An isoleucine set between two aspartates, a greasy side chain with a negative charge on either side, marked the binding site on this target, a HIT domain-containing protein from Streptococcus. A 69-residue minibinder was altered one residue at a time, and each variant was compared with the working design, the best one up to that point. Every complex was a computer model, and every binding outcome was predicted from those models rather than measured.

Target sequence: MTCIFCSLLDSDQIASSDYFFAVWDIDPIQEGHLLVISKRHCMSISELSNMEKLDLINFQSELIEKMELHSEILGITIASNNGKVMDDGTHFHSHLIPRYANDGFWEAINVDLKSFPRDKFESIIKSDLNG

Starting binder sequence: MTIPELEQRLANFQAALAENLEAQKDDGMAPLGSKVTVLVEGTGERFNRREALYMIMFLKREIEAKRNQ

Folding the sequences together gives this model.
């Protein structure tokens, strides 16, 4: 399967950093919805190097500050899929979604509830911290 | 591919995507970013919604480029 983000043109990019570039989302959930996409093909934030992680945070911070110059924006929600939930045919990308008053963002989310073994998970986390 | 072949492929993606979006509205499904399969007539190809949108963009670019040759 060919990665669609690897096929994007330089002319699609509205900004870039050392390790990432930004494009308008082709299927936006709100006007101004950006994607921040890794230049390297990887499938999770956990695969980023320390330099890539630092660059990601700095690049997103700059974009947020610039987006907030638009007075109607109340802030930016950042989300990324990591691992097997990432869309087929893509690689690591972060969604930067501008938020507006009464925009219905969280109200539109509808998920099927699943169970999660909280006590077992907490035991794993506490063991690693104590080991 | 010839321009008419590219145009037919483009129309197939557009029709499949339109049908998929209408079905989503009827089911009350979550908005953009959800995974859906778009079957493309004639080949049995399957694409999620985002892939189909990018294929439409790439096909339109290729048609324009060939017309400017």
């Amino acid at each position: 399967m060919t990665c669609i983000f690897c096929s994007l043109l330089d002319s699609d990019q509205i900004a870039s950093s050392d390790y990432f570039f930004a494009v308008w989302d082709i299927d936006p959930i709100q006007e101004g919805h950006l994607l921040v996409i890794s230049k390297r093909h990887c499938m999770s934030i956990s695969e980023l190097s320390n330099m890539e992680k630092l660059d990601l945070i700095n690049f997103q911070s700059e974009l947020i500050e610039k987006m907030e110059l638009h007075s109607e924006i109340l802030g930016i929600t950042i989300a990324s899929n990591n691992g097997k939930v990432m869309d087929d045919g893509t690689h690591f990308h972060s969604h930067l979604i501008p938020r507006y008053a009464n925009d219905g963002f969280w109200e539109a989310i509808n998920v099927d509830l699943k169970s999660f073994p909280r006590d077992k998970f907490e035991s794993i986390i506490k063991s690693d911290l104590n080991g | 591919m010839t321009i008419p072949e590219l145009e037919q492929r483009l129309a197939n993606f557009q029709a499949a995507l339109a049908e998929n979006l209408e079905a989503q509205k009827d089911d009350g499904m979550a908005p953009l970013g959800s995974k859906v399969t778009v079957l493309v007539e004639g080949t049995g190809e399957r694409f999620n919604r985002r892939e189909a949108l990018y294929m439409i963009m790439f096909l339109k670019r290729e048609i324009e480029a060939k017309r400017n040759q």

The starting binder relied mainly on its second helix. Its L53, Y54 and M57 lay against that isoleucine, target I26, while Y54 and F58 reached the helix near the target's N-terminus. Binder R49 formed a salt bridge with target D27, R50 with D25 and D87, and R61 with D12. From a loop, binder L32 touched target I29.

The first variant, L53->A, shortened a leucine in the binder's second helix that rested on target I26 and D27. Predicted binding was weaker, and the starting sequence remained the working design. The model could not place the altered binder reliably, so no new contacts could be read. A methyl group was probably too short to cover I26 as leucine had.

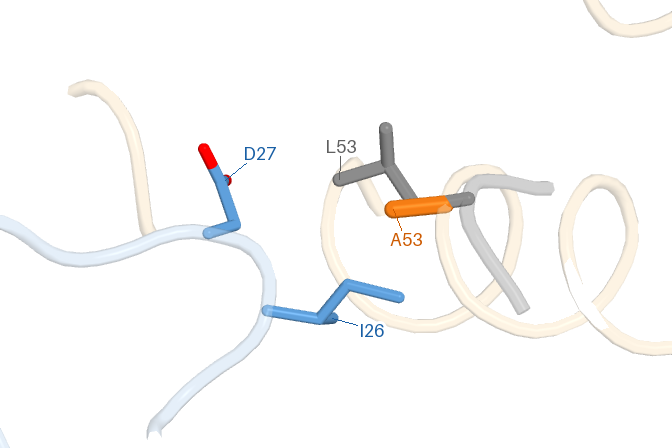
The L53->A change near target I26 and D27, with the old side chain in gray, the new one in orange and target residues in blue. Each close-up shows one of several predicted models, with close polar atoms joined by dashes; only those that persist from model to model count as bonds in the text.

E51->Y replaced a glutamate in the same helix that only grazed target M1, I4, D88 and G89. The variant was superior by the score and became the working design. The tyrosine lay against target M1, I4 and G89 and hydrogen-bonded to the backbone of T2. Elsewhere, binder F47 gained contact with target M1, binder F58 with target L8, and binder N48 formed a hydrogen bond to target D87. Tyrosine plausibly suited this spot by supplying both a broad nonpolar face and a hydroxyl, while removing a negative charge near target D88.

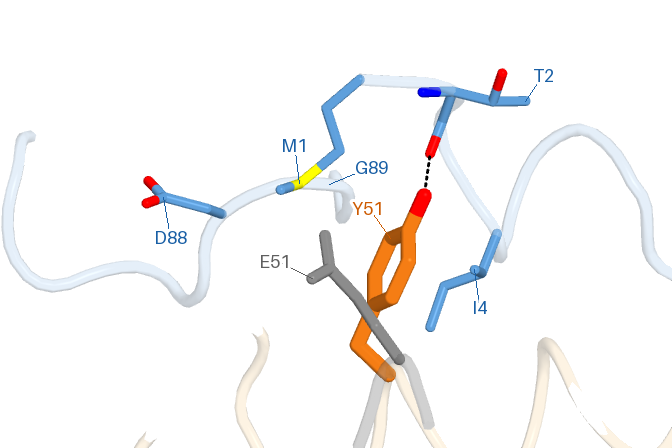
The E51->Y change with target M1, T2, I4, D88 and G89.

Binder K60, also in the second helix, had no lasting contact with the target when it was exchanged in K60->R. Predicted affinity was essentially unchanged, and the lysine was kept. The arginine likewise stayed clear of the target, so trading one positive side chain for another presumably had little to act on.

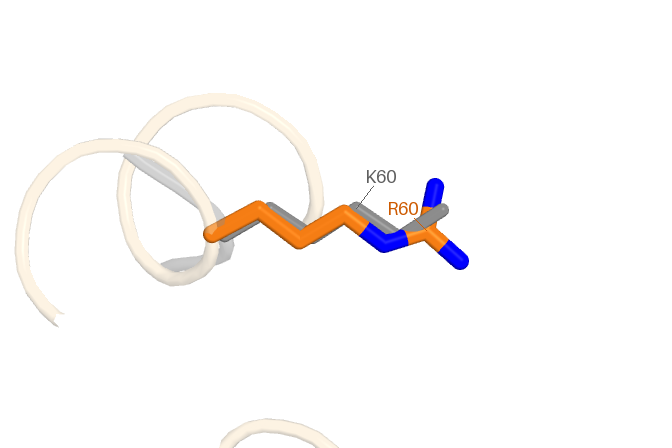
The K60->R change, with no target residue near enough to be drawn.

L32->Y enlarged a binder loop residue that, in the working design, just brushed target I29. By the model, this variant was about as likely to bind, and it was not adopted. The tyrosine settled against I29, but binder N48 lost its packing against target D87. The gain and the loss may have offset each other.

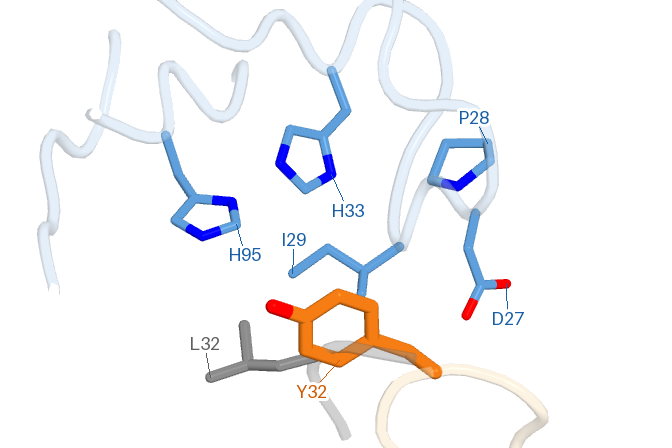
The L32->Y change with target D27, P28, I29, H33 and H95, the old binder being overlaid on the new pose.

The change R46->S removed a long, charged side chain from a binder loop, where it had made only glancing contact with target M1. The variant was comparable by the score, and the working design stayed as it was. Serine made no persistent contact, which suggested that the arginine had contributed little to the interface.

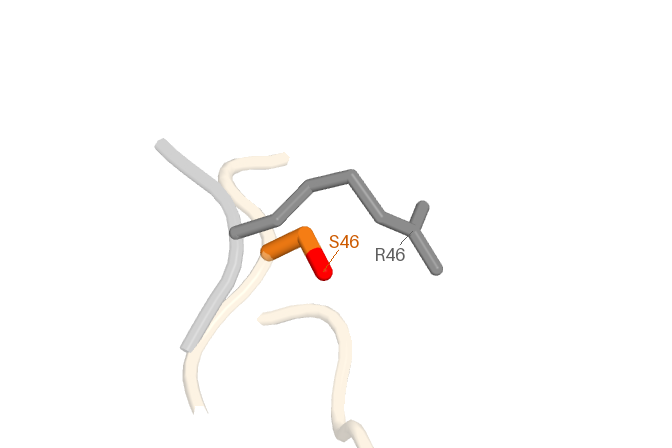
The R46->S change, with no target residue within drawing range.

R50->K altered the arginine in the binder's second helix that formed salt bridges with target D25 and D87. Predicted binding was about the same, and the arginine was retained. Lysine kept the bridge to D25 but not the one to D87. A long, positive side chain paired with D25 was apparently sufficient here.

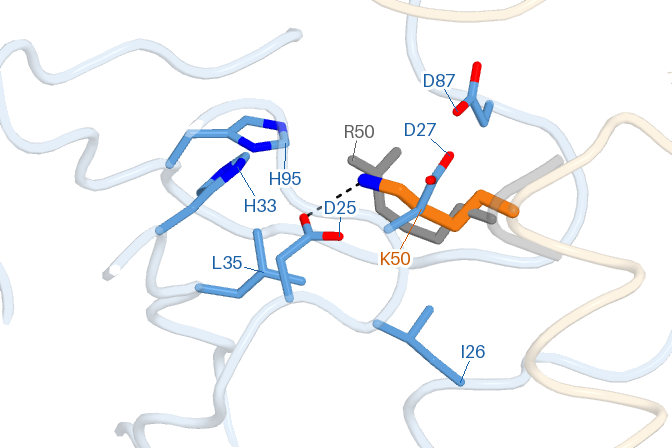
The R50->K change among target D25, I26, D27, H33, L35, D87 and H95.

L53->E put a negative charge in place of the binder leucine lying on target I26 and D27. Predicted affinity decreased, and the change was discarded. As with alanine, no dependable bound arrangement emerged. Both replacements gave up leucine's nonpolar bulk, the likeliest shared cause, and glutamate may also have been repelled by D27.

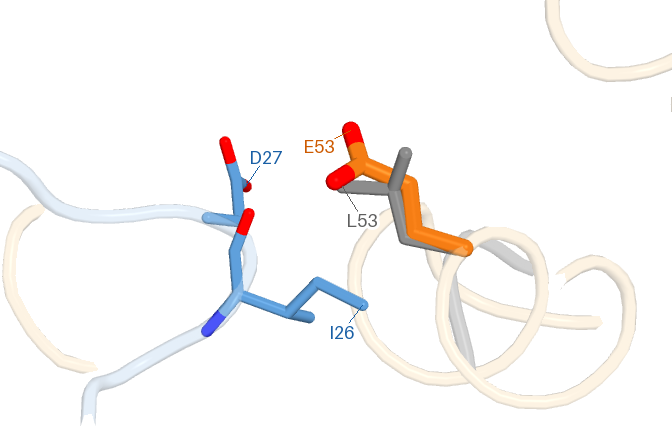
The L53->E change next to target I26 and D27.

In F47->S, a binder loop phenylalanine that leaned on target M1 gave way to a small polar residue. This variant was more likely to bind, by the model, and was carried forward together with Y51. Serine itself held no regular contact with the target, and binder N48 lost packing against target D87. However, binder M29 now lay against target F105, A108 and I109. The benefit therefore seemed indirect: removing the ring may have let the binder's loops settle differently and reach this hydrophobic patch.

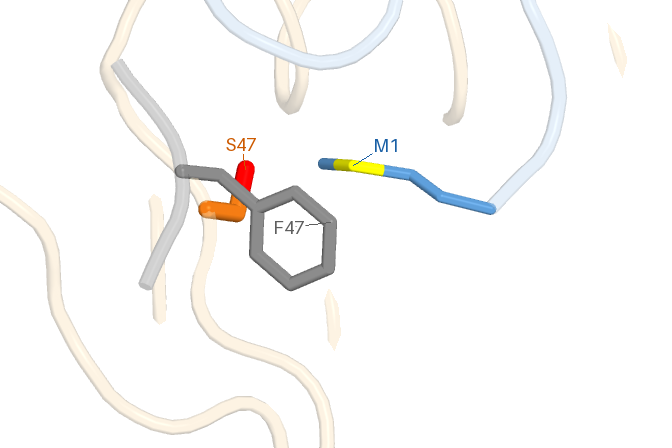
The F47->S change beside target M1.

N48->H changed the loop residue just before the binder's second helix, an asparagine that hydrogen-bonded to target D87. Predicted binding was much weaker, so the asparagine stayed. Histidine rested against D87 without that hydrogen bond, and binder M29 lost contact with target I29, F105 and A108. The larger, stiffer ring may have fitted poorly against the target's acidic loop and shifted the binder.

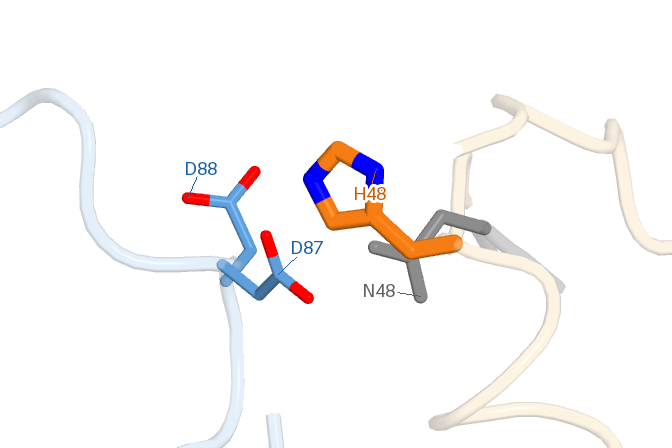
The N48->H change with target D87 and D88.

R61->V placed a short, branched side chain late in the binder's second helix, where arginine formed a salt bridge with target D12. The variant was far inferior by the score and was set aside. Its position on the target was too uncertain for contacts to be assigned. Valine had neither the reach nor the charge to pair with D12, a likely reason for the loss.

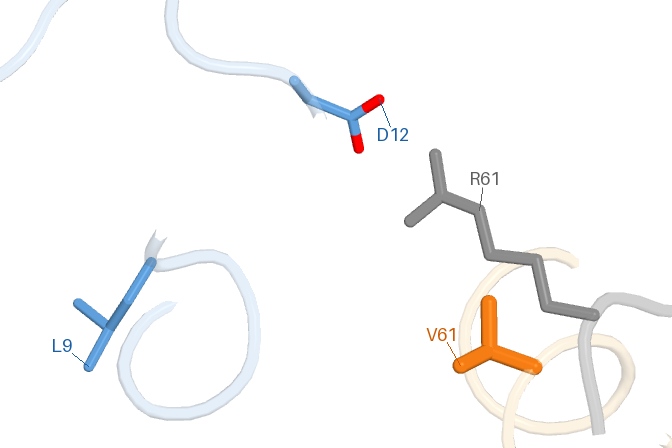
The R61->V change near target L9 and D12.

R61->L replaced the same partner of target D12 with leucine, which is longer than valine and better suited to a helix. Predicted affinity decreased sharply, and R61 was kept. Leucine found no stable contact with the target. Farther away, binder M29 lost target F105 and I109, and binder P31 lost target D27. Taken with the valine result, this pointed to the missing salt bridge, which may have helped hold the whole binder in position.

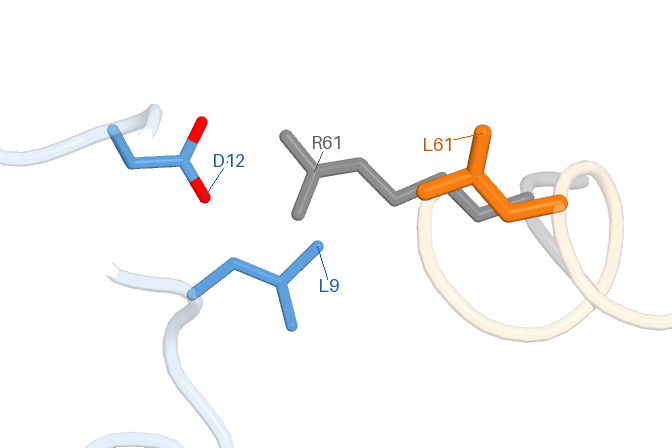
The R61->L change near target L9 and D12.

G28->P exchanged a flexible glycine in a binder loop, in only faint contact with target I29, for a rigid ring. Predicted binding was much stronger, and the proline joined Y51 and S47 in the working design. It sat against target A108, while binder N48 switched its hydrogen bond from target D87 to the backbone of D88. Besides adding nonpolar contact, proline probably restrained the loop in a shape that presented the neighboring binder M29 to the hydrophobic patch.

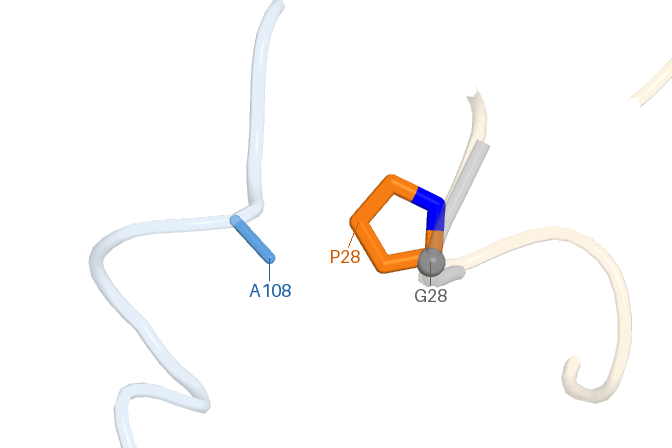
The G28->P change with target A108.

R50->P introduced proline near the start of the binder's second helix, at the arginine bridging target D25 and D87. By the model, the variant was far less likely to bind, and it was dropped. Proline touched D87 but formed no salt bridge, and binder P31 lost contact with target P28. Since lysine had been tolerated, losing the positive charge among these aspartates was a likely cause, although proline's constraint on the backbone could also have contributed.

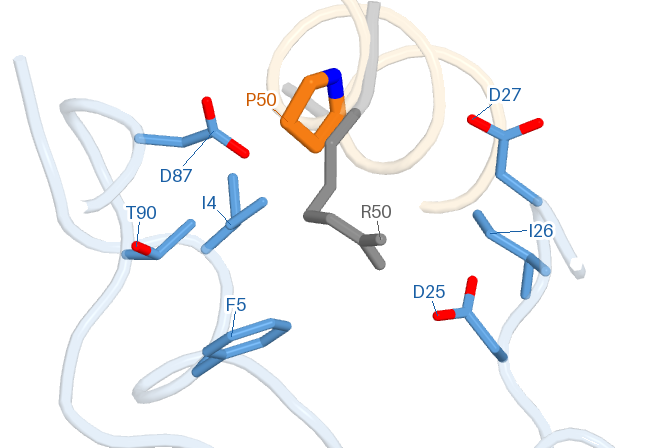
The R50->P change among target I4, F5, D25, I26, D27, D87 and T90.

N48->H was then made in the proline-containing working design, where the binder's asparagine hydrogen-bonded to the backbone of target D88. This variant was greatly inferior by the score and was not kept. Histidine preserved that bond and also lay against target D87, so the contacts did not explain the drop. The outcomes in both backgrounds suggested that the size or shape of the side chain mattered more than simply making a hydrogen bond.

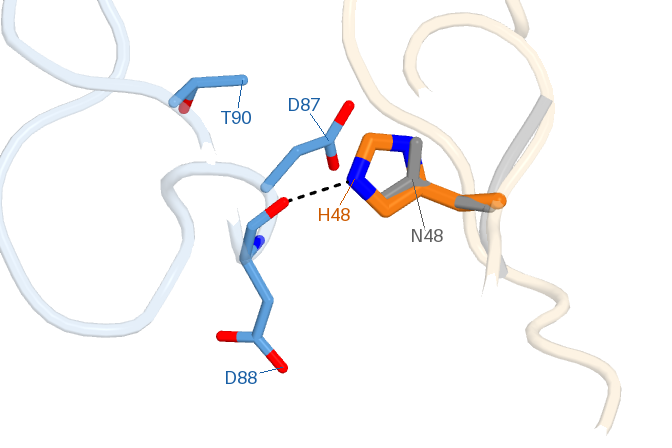
The N48->H change with target D87, D88 and T90.

F58->L reduced an aromatic residue in the binder's second helix that covered target I4, S7 and L8. Predicted affinity decreased, and the phenylalanine remained. Leucine reached only S7, although binder R50 gained packing against target D87. The broader ring seemed necessary to span the nonpolar I4 and L8 on the target's helix.

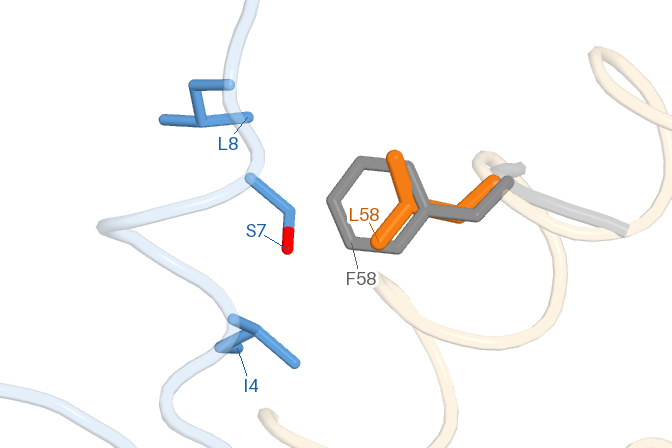
The F58->L change with target I4, S7 and L8.

G33->R added a long, positive side chain at a binder loop glycine that lightly touched target N81 and D87. The variant was much less likely to bind, by the model, and the glycine was retained. Despite the nearby aspartate, arginine made no sustained contact. Binder R49 gained packing against target D27, but binder P28 lost target A108, and binder M29 lost target F105 and I109. The loop may have needed glycine's small size or backbone freedom to reach that patch.

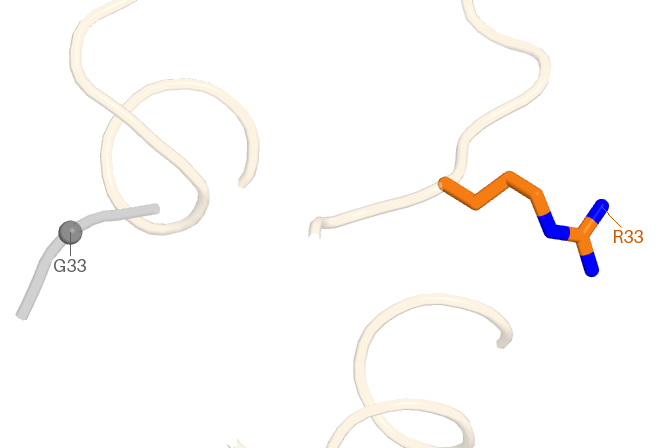
The G33->R change, with the old binder overlaid on the new pose and no target residue close enough to be drawn.

L59->T made a residue in the binder's second helix smaller and more polar, at a position with no consistent target contact. Predicted binding was similar, and the change was not taken up. Threonine also stayed out of the interface, which probably accounted for the neutral result.

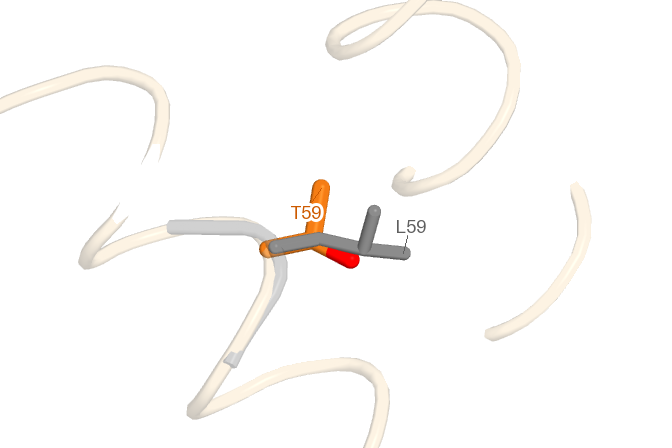
The L59->T change, with no target residue nearby to draw.

The best design overall carried E51->Y, F47->S and G28->P. It was far superior to the starting binder by the score, and its interface was modeled with confidence.

Final binder sequence: MTIPELEQRLANFQAALAENLEAQKDDPMAPLGSKVTVLVEGTGERSNRRYALYMIMFLKREIEAKRNQ

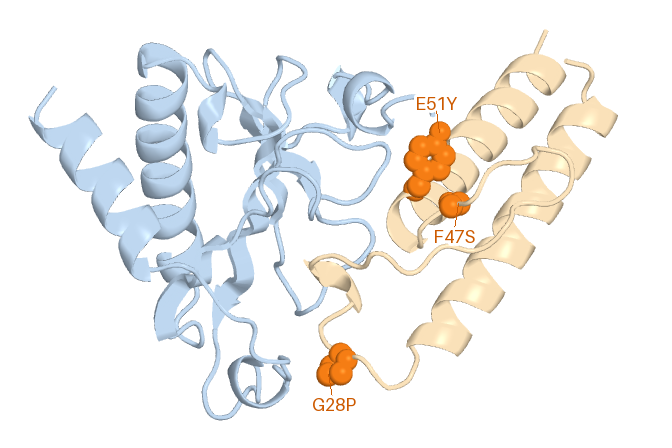
The whole final complex, with the target in pale blue, the binder in pale orange and the side chains that differ from the start as orange spheres.

For this target, the predictions favored a binder helix with a nonpolar center and positive charges toward either end. Leucine at binder position 53 covered target I26, phenylalanine at 58 spanned target I4, S7 and L8, and tyrosine at 51 combined packing with a hydrogen bond at the target's N-terminus. Position 50 accepted arginine or lysine opposite target D25, and position 61 favored arginine opposite target D12. Binder R49, Y54 and M57 also engaged the target but were never varied.

In the binder's loops, the predictions favored proline at 28, glycine at 33, serine over phenylalanine at 47, and compact asparagine at 48. In the final model, binder M29 lay on target I29, F105, A108 and I109, binder L32 reached target I29, H95, I97 and F105, and binder S34 and K35 made polar contacts with the target loop from K84 to D88. The changes tried at binder positions 32, 46, 59 and 60 made little difference. The predictions argued against shrinking the nonpolar side chains at 53 or 58, placing an acid at 53, removing the positive charge at 50 or 61, and introducing histidine at 48 or arginine at 33.